# Side-chain swaps in a minibinder against an AHH domain-containing protein

A phenylalanine flanked by a glycine and a threonine sits in a loop near one end of the target, an AHH domain-containing protein from Xanthomonadaceae. A 71-residue minibinder was modelled with two helices lying across this ring and the surface beside it. Every structure and outcome here was computed, not measured in an assay.

Target sequence: MPNYRTLFQDHHSIEQQTLKNSELLDELQRAGKFDIHAPENRLFLPANPAFAQTMGITPHSGGPLGAYQYGLLDRLEDVYASRDGQAMLEGDPAAMDRVVQRVEQLRDTVKVGLINGDLNTNTPIGLTPAQTSQRVQDFFRDIPTYQQTHAQQIEALKGFTGVVIPPQV

Starting binder: MKEKKKEIKELIKELREMKEERKKEGNEEQVDNIEEVLDLAESQYDQMPNNKYVLNIIIDLLEIIIKYLKQ

The predicted pose of the binder on its target:
Amino acid sequence: MPNYRTLFQDHHSIEQQTLKNSELLDELQRAGKFDIHAPENRLFLPANPAFAQTMGITPHSGGPLGAYQYGLLDRLEDVYASRDGQAMLEGDPAAMDRVVQRVEQLRDTVKVGLINGDLNTNTPIGLTPAQTSQRVQDFFRDIPTYQQTHAQQIEALKGFTGVVIPPQV
Amino acid sequence: MKEKKKEIKELIKELREMKEERKKEGNEEQVDNIEEVLDLAESQYDQMPNNKYVLNIIIDLLEIIIKYLKQ
Repeated sequence: MPNYRTLFQDHHSIEQQTLKNSELLDELQRAGKFDIHAPENRLFLPANPAFAQTMGITPHSGGPLGAYQYGLLDRLEDVYASRDGQAMLEGDPAAMDRVVQRVEQLRDTVKVGLINGDLNTNTPIGLTPAQTSQRVQDFFRDIPTYQQTHAQQIEALKGFTGVVIPPQV
Repeated sequence: MKEKKKEIKELIKELREMKEERKKEGNEEQVDNIEEVLDLAESQYDQMPNNKYVLNIIIDLLEIIIKYLKQ
């Protein structure tokens, strides 16, 4: 039986390592527009792989797969290279507000992916690391479609901090 | 929504009964697990008490932990 202290682990949907490696997030943090520790960026995920399998969602113990980290960085780089990202760096405050909205939407989309069991941070029972990494790459590649498909759920779960279990609605 | 809140109350009652049983057995690990789940369920409910997705998450959490602890 897992003990109480290892049943769940706090997960930053956009991770602290991502902050270190993203010039975009660094700029937003300096402007007071991004807080990596905000409740809206955090979820509790099962640490034990067998318990995660019972829950139908990703296990999470230690650092996530590289594909998760790179998927986040790639999506943030898309924002950085965009017209709004560049205008923000030139000092346009309306562009910065739009960039914040896109980053928050990415964060909230990742949360819903985790909640639905569509996104992994770590390799689950029954898959290899390579298979899991491919699923993670596909999730981040297909984010625009995922956002359209799950728009109501993403909006309804903004700010949610809790145990992640696939919804039955 | 009223139906989901009633189901949550019934599941909480079941978990509290299990907690007392495990306490009498001296199973402090499972008592601690039950207390943490009840605290999480309460926090999630207080956070968004009228959100159908959150209420379903709470129901699923409570059902899964009951099943897990009965193994």

At the start, the binder's Gln44, Met48, Val54 and Ile57 surrounded that ring, target Phe160. Binder Leu40, on helix 2, rested against target Phe8, Phe44 and Val163, while the far end of binder helix 3 covered target Phe51 and Met55. Each variant was built on the current lead, the best design up to that point, and compared with it.

## E36P and N51T

In the E36P/N51T variant, predicted recognition of the target was poorer. Binder Glu36 had made no steady contact, whereas Asn51, in the loop between helices 2 and 3, had hydrogen-bonded to the backbone of target Ala156. The variant could not be placed reliably on the target. Proline may have disturbed helix 2, or threonine may have missed the hydrogen bond. Neither swap was kept.

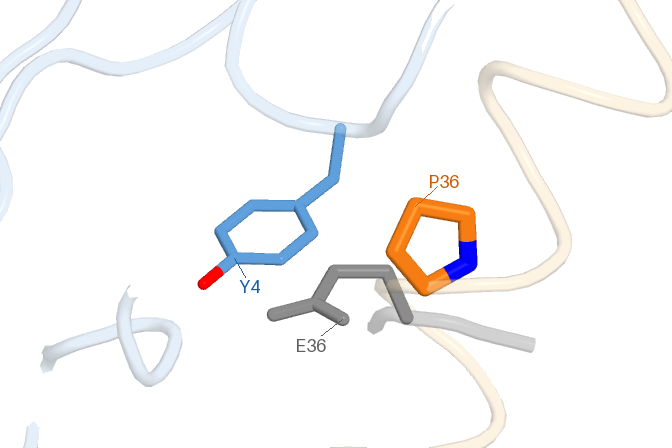
E36P is shown with target Tyr4, with the old side chain in gray, the new one in orange and the target in blue. Each close-up shows one of several predicted models, with close polar atoms joined by dashes; the text counts only contacts that most of the models share.

## N51F and I64F

If tested, N51F with I64F would be expected to fall behind the current lead. Again, no dependable binding arrangement emerged. A phenylalanine side chain cannot replace binder Asn51 as a hydrogen-bond donor, and a ring at position 64 may have been too bulky where isoleucine had met target Met55 and Ile165. The starting design remained the lead.

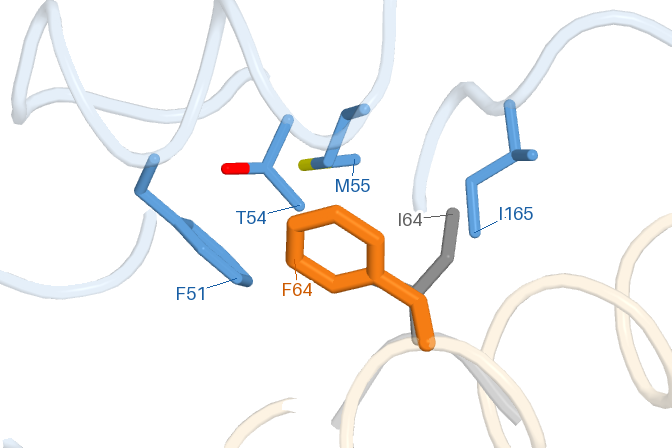
I64F is overlaid on the earlier design's pose, beside target Phe51, Thr54, Met55 and Ile165.

## Q44M and N50G

With Q44M and N50G, predicted binding improved. On binder helix 2, Met44 gave up glutamine's hydrogen bond to the backbone of target Val163 but stayed against target Phe160 and Gly162. Binder loop position 50 had no lasting contact before or after. Elsewhere, binder Ile57 reached target Ile115 and binder Ile64 reached target Phe51 and Thr54, while binder Asp60 let go of target Ile165 and Gln168.

Flexible, nonpolar methionine suits an aromatic neighbour, and glycine can ease a tight turn, so either could have helped. Both were carried forward.

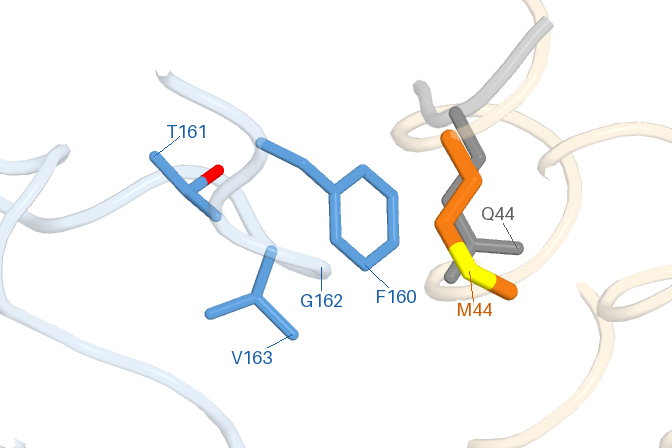
Q44M is shown with target Phe160, Thr161, Gly162 and Val163.

## D60R and I64A

Binding after D60R and I64A was predicted to be far stronger. Both positions lay on binder helix 3. Neither Asp60 nor the new Arg60 held a steady target contact at this stage. Binder Ala64 still touched target Thr54 and Met55 but no longer reached target Phe51, and binder Tyr68 gained contact with target Ala50.

Alanine is small and favors a helix, so it may have let helix 3 settle more comfortably, although its share could not be separated from arginine's. This variant became the current lead.

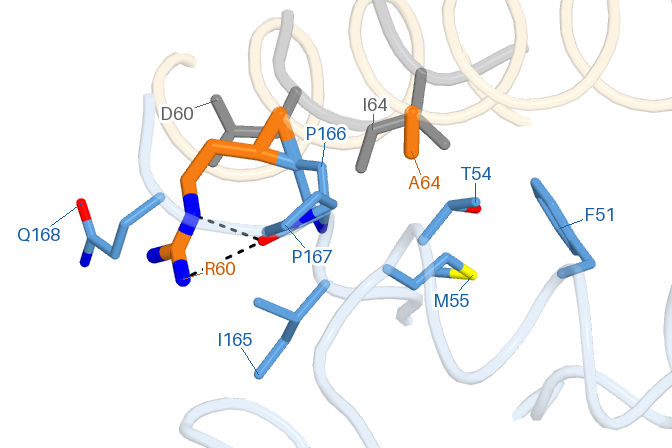
I64A and D60R are shown with target Phe51, Thr54, Met55 and Ile165 through Gln168.

## Q47H

In the Q47H variant, modelled recognition of the target was about the same. Gln47, at the end of binder helix 2, had touched target Phe160 and hydrogen-bonded to the backbone of target Thr161. Histidine bonded to the backbone of target Gly159 instead, plausibly an even trade along the same loop. The lead kept glutamine.

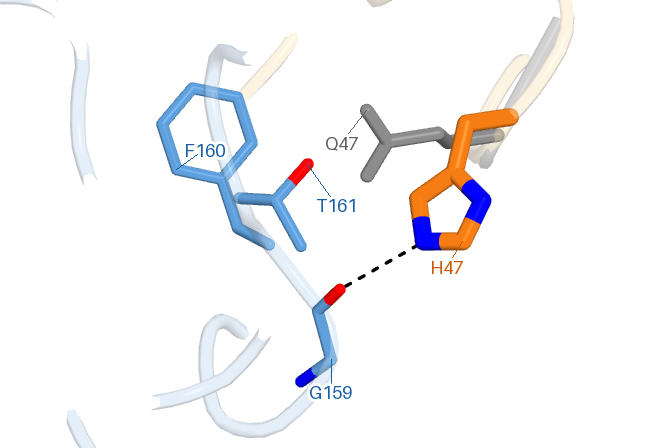
Q47H appears beside target Gly159, Phe160 and Thr161.

## Q71N

In a test, Q71N would be expected to come out level with the current lead. The binder's terminal Gln71 had only grazed target Thr54, and the shorter asparagine made no regular contact. There was apparently little to lose, and the swap was not adopted.

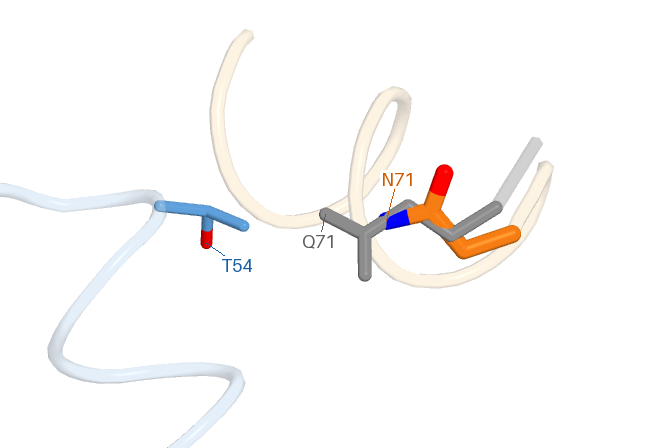
Q71N is shown with target Thr54.

## N33L

As for N33L, predicted binding suffered. Asn33, on binder helix 2, had hydrogen-bonded to target Thr6 and leaned on target Leu7. Leucine preserved the nonpolar contact, but its side chain could not form the bond. This suggested that a polar group suited this edge of the site, and asparagine stayed.

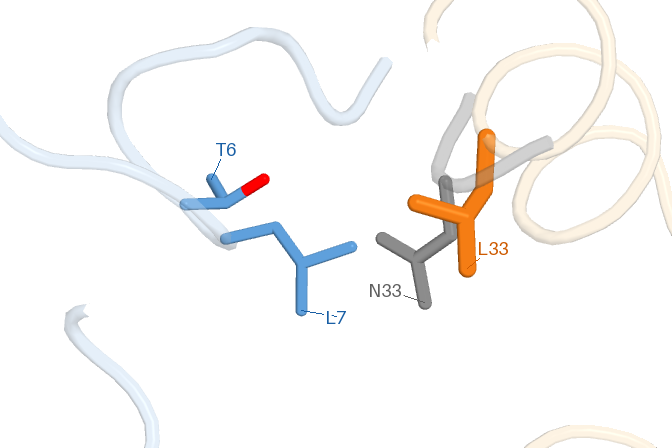
N33L appears beside target Thr6 and Leu7.

## L61Y and Y68I

Computed binding after L61Y and Y68I was weaker. On binder helix 3, Tyr61 kept leucine's contacts with target Phe8 and Met55 and added a hydrogen bond to the backbone of target Phe44. Binder Ile68 touched only target Phe51, where tyrosine had also reached target Leu7 and Ala50.

The binder shifted as well, and its Asn33 and Glu36 lost their hydrogen bonds to target Thr6. Crowding at position 61 or reduced coverage at 68 could have been responsible. Both swaps were dropped.

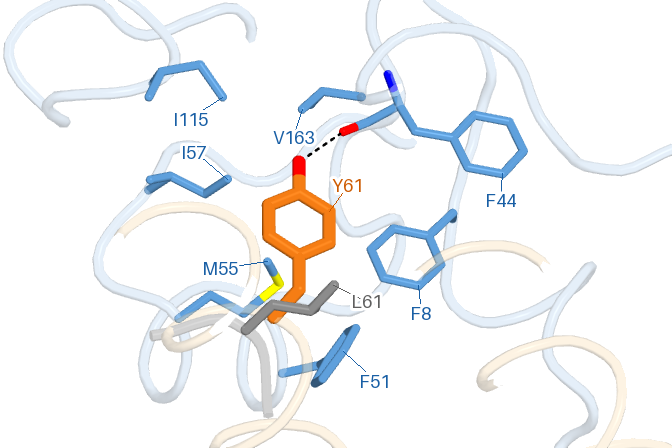
L61Y is shown among target residues including Phe8, Phe44, Phe51 and Met55.

## N33D and Q47K

In the N33D/Q47K variant, recognition was predicted to remain intact, without a gain. Binder Asp33, similar to asparagine in size and also able to accept hydrogen bonds, kept the bond to target Thr6 and the contact with target Leu7. Binder Lys47 lost glutamine's hold on the target loop and merely brushed target Thr161, hinting that position 47 contributed little. The current lead was unchanged.

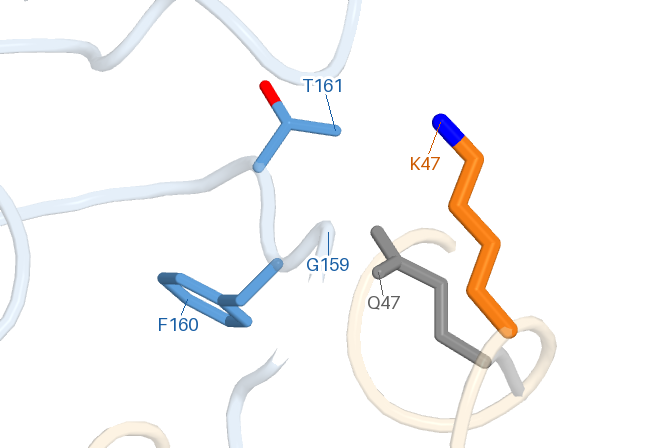
Q47K is shown with target Gly159, Phe160 and Thr161.

## E63T and A64V

Put to the test, E63T with A64V would be expected to trail the current lead. Binder position 63 had no consistent target partner with either side chain. Binder Val64 added target Phe51 to alanine's contacts, while binder Tyr68 lost target Ala50, reversing the pattern seen when alanine arrived.

A branched side chain at 64 may have propped the helix away, though threonine, a poorer helix former than glutamate, could also have cost something. Neither swap was retained.

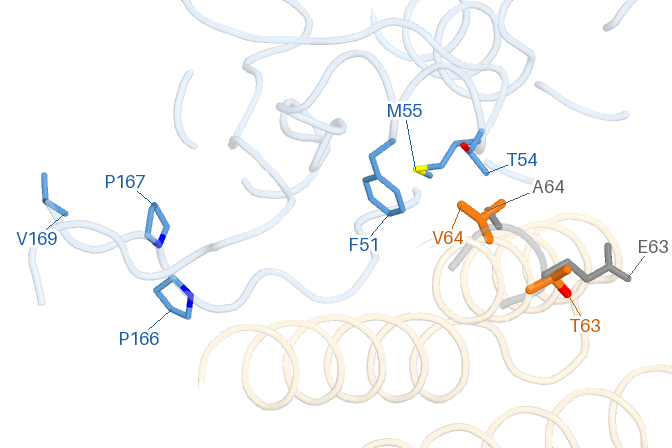
A64V and E63T appear with target Phe51, Thr54, Met55, Pro166, Pro167 and Val169.

## E36N and I57P

With E36N and I57P, modelled binding suffered greatly. In the current lead, binder Glu36 lay along the target's N-terminal segment and hydrogen-bonded to the backbone of target Thr6, Leu7 and Phe8. The shorter asparagine lost these bonds and touched only target Tyr4. Binder Pro57 kept contact with target Ile115 but lost target Leu157 and Phe160, and proline probably strained helix 3 too. With both regions disrupted, neither swap could be blamed alone, and both were discarded.

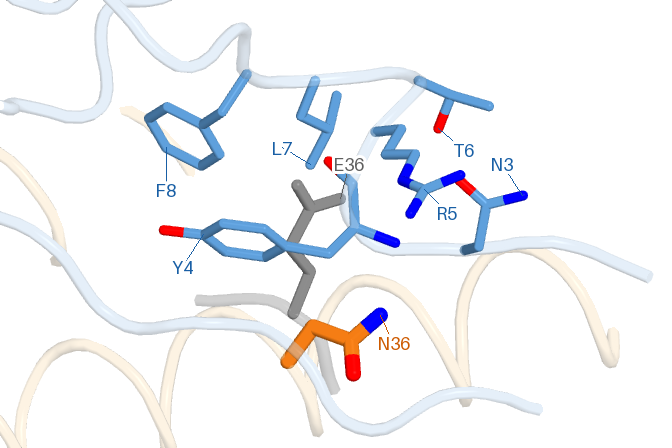
E36N is shown along the target segment from Asn3 to Phe8.

## I57L

Binding after I57L was predicted to be stronger. Binder Leu57 stayed against target Ile115 and Phe160 but no longer met target Leu157. Binder Ser43 gained a hydrogen bond to the backbone of target Val163, while binder Glu36 lost its bond to the backbone of target Thr6.

These contacts did not clearly explain the gain. Leucine branches farther from the backbone than isoleucine and may have suited both the helix and this nonpolar patch better. The swap entered the current lead.

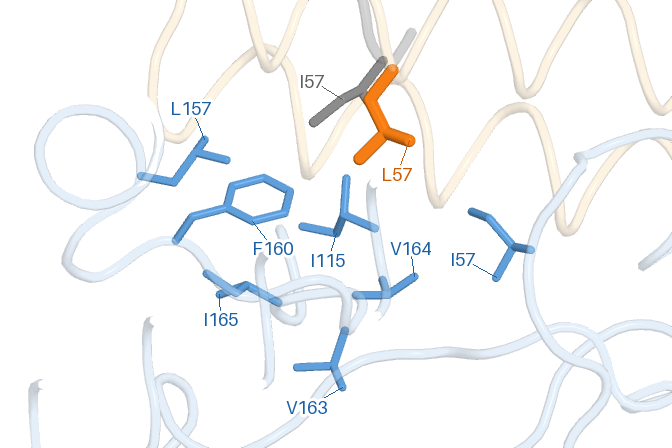
I57L is shown among target residues including Ile115, Leu157, Phe160 and Val163.

## V37I and L57I

In the V37I/L57I variant, predicted recognition was poorer. On binder helix 2, Ile37 added target Leu7 and Phe51 to valine's contact with target Phe8. Binder Ile57 had the same partners as leucine, but binder Ser43 lost its hydrogen bond and binder Tyr68 parted from target Leu7. Undoing the favorable I57L swap could account for the decline, leaving the effect of V37I uncertain. The lead kept Val37 and Leu57.

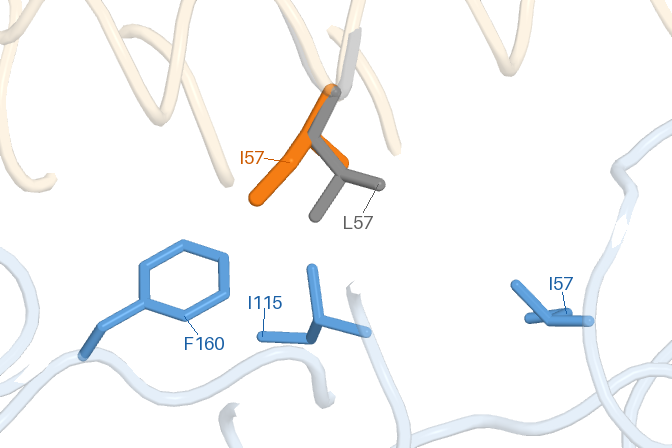
The binder's L57I swap appears beside the target's own Ile57, Ile115 and Phe160.

## N33L in the Leu57 background

If tested in this background, N33L would be expected to finish far behind the current lead. Here binder Asn33 touched target Leu7 without a steady hydrogen bond, and leucine did likewise. The losses lay farther along helix 2: binder Glu36 lost its bond to the backbone of target Leu7, and binder Glu36 and Val37 both left target Phe8.

The bond to target Thr6 therefore could not explain both N33L results. More likely, a compact polar residue helped this stretch of helix seat itself. Asparagine again stayed.

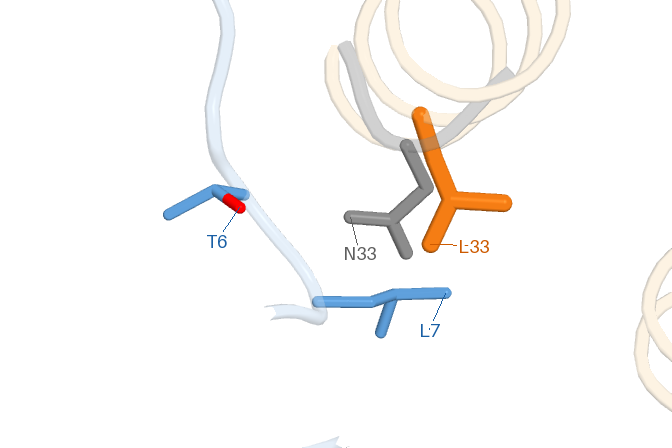
N33L is shown with target Thr6 and Leu7.

## R60M

In the case of R60M, computed binding declined. Although it had no steady partner when introduced, binder Arg60 now hydrogen-bonded to the backbone of target Met55 and Ile115. Methionine only skimmed target Met55, and binder Tyr68 lost touch with target Asn48. Length alone seemed insufficient without a tip that could donate hydrogen bonds to backbone carbonyls. Arginine was retained.

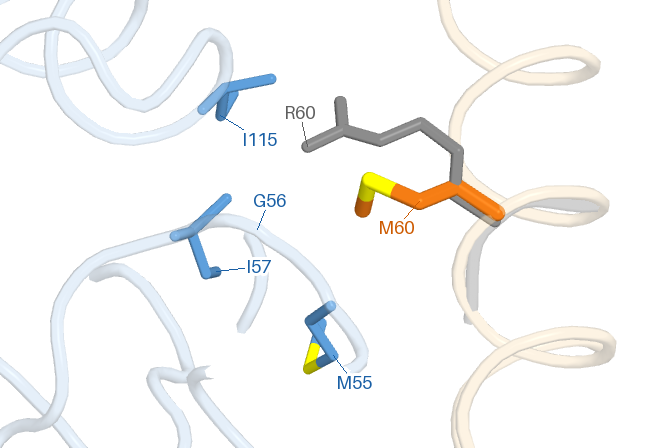
R60M appears with target Met55, Gly56, Ile57 and Ile115.

## L40H and V54I

Predicted binding after L40H and V54I was stronger. Binder His40 kept leucine's contacts with target Phe8 and Phe44 and exchanged target Val164 for Val163. On helix 3, binder Ile54 stayed on target Phe160, and with its extra carbon also reached target Leu157. Binder Met44 gained target Gly162 and Val163, and binder Arg60 traded the backbone of target Met55 for that of Ile165, while binder Ser43 lost its hydrogen bond.

Histidine's flat ring may have suited its aromatic neighbours, and isoleucine may have filled spare room, but neither was tried alone. Both were carried forward.

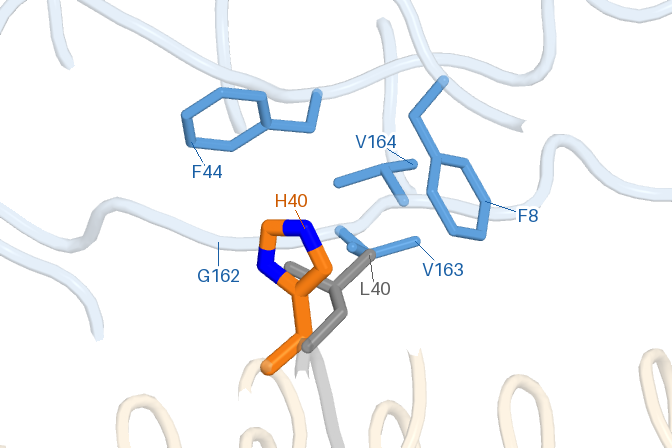
L40H is shown with target Phe8, Phe44, Gly162, Val163 and Val164.

## N33D and Y68F

In the N33D/Y68F variant, modelled recognition was essentially unchanged. Binder Asp33 stayed against target Leu7 and formed a salt bridge with target Arg5, perhaps offset by the loss of binder Glu36's bond to the backbone of target Leu7. Binder Phe68 covered target Ala50, Phe51 and Thr54 as tyrosine had, suggesting that the ring mattered more than the hydroxyl. Neither swap was adopted.

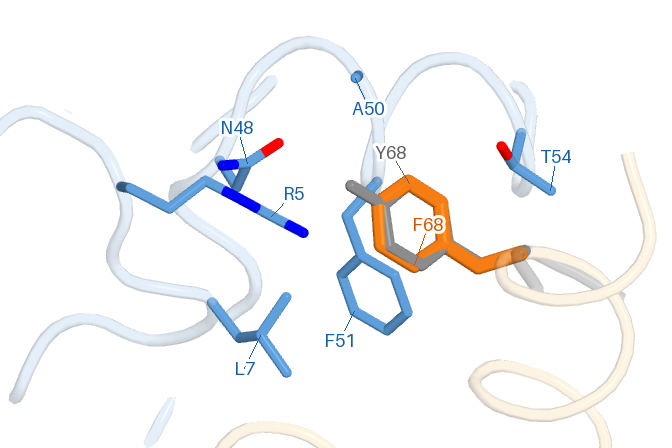
Y68F is shown among target residues including Asn48, Ala50, Phe51 and Thr54.

## The final design

The best design overall carried L40H, Q44M, N50G, V54I, I57L, D60R and I64A. It was predicted to bind far better than the starting binder, and its interface was modelled with confidence.

Final binder: MKEKKKEIKELIKELREMKEERKKEGNEEQVDNIEEVLDHAESMYDQMPGNKYILNLIIRLLEAIIKYLKQ

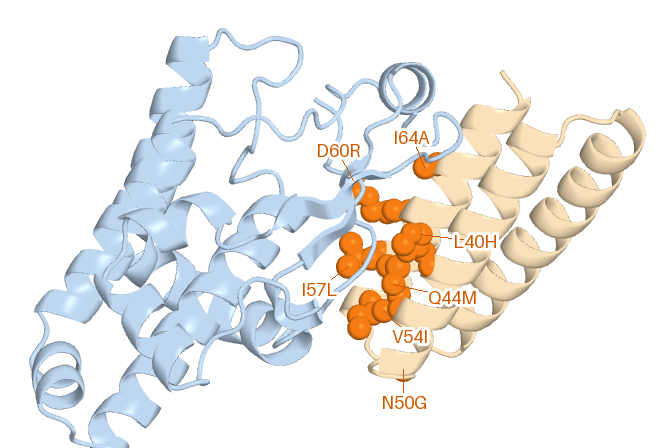
The whole final complex is shown with the target in pale blue, the binder in pale orange and the side chains that differ from the start as orange spheres.

## What this target wants from a binder

The predictions favored nonpolar side chains around target Phe160, supplied by binder Met44, Ile54 and Leu57, of which only leucine's advantage was shown by a single swap. Binder His40 and Leu61 covered target Phe8 and Val163. Against the target helix bearing Phe51, the favored designs paired a small residue at binder position 64 with an aromatic ring at 68.

At the edges, the predictions favored polar groups on the binder: asparagine or aspartate at 33, with Glu36, Asn51 and Arg60 reaching the target's backbone. Binder positions 47 and 71 tolerated the polar swaps tried.

The predictions argued directly against leucine at binder position 33 and methionine at 60. With less certainty, because the swaps came in pairs, they also disfavored proline within either contacting helix, replacing Asn51, shortening Glu36, enlarging Leu61 or Ala64, and removing the ring at 68.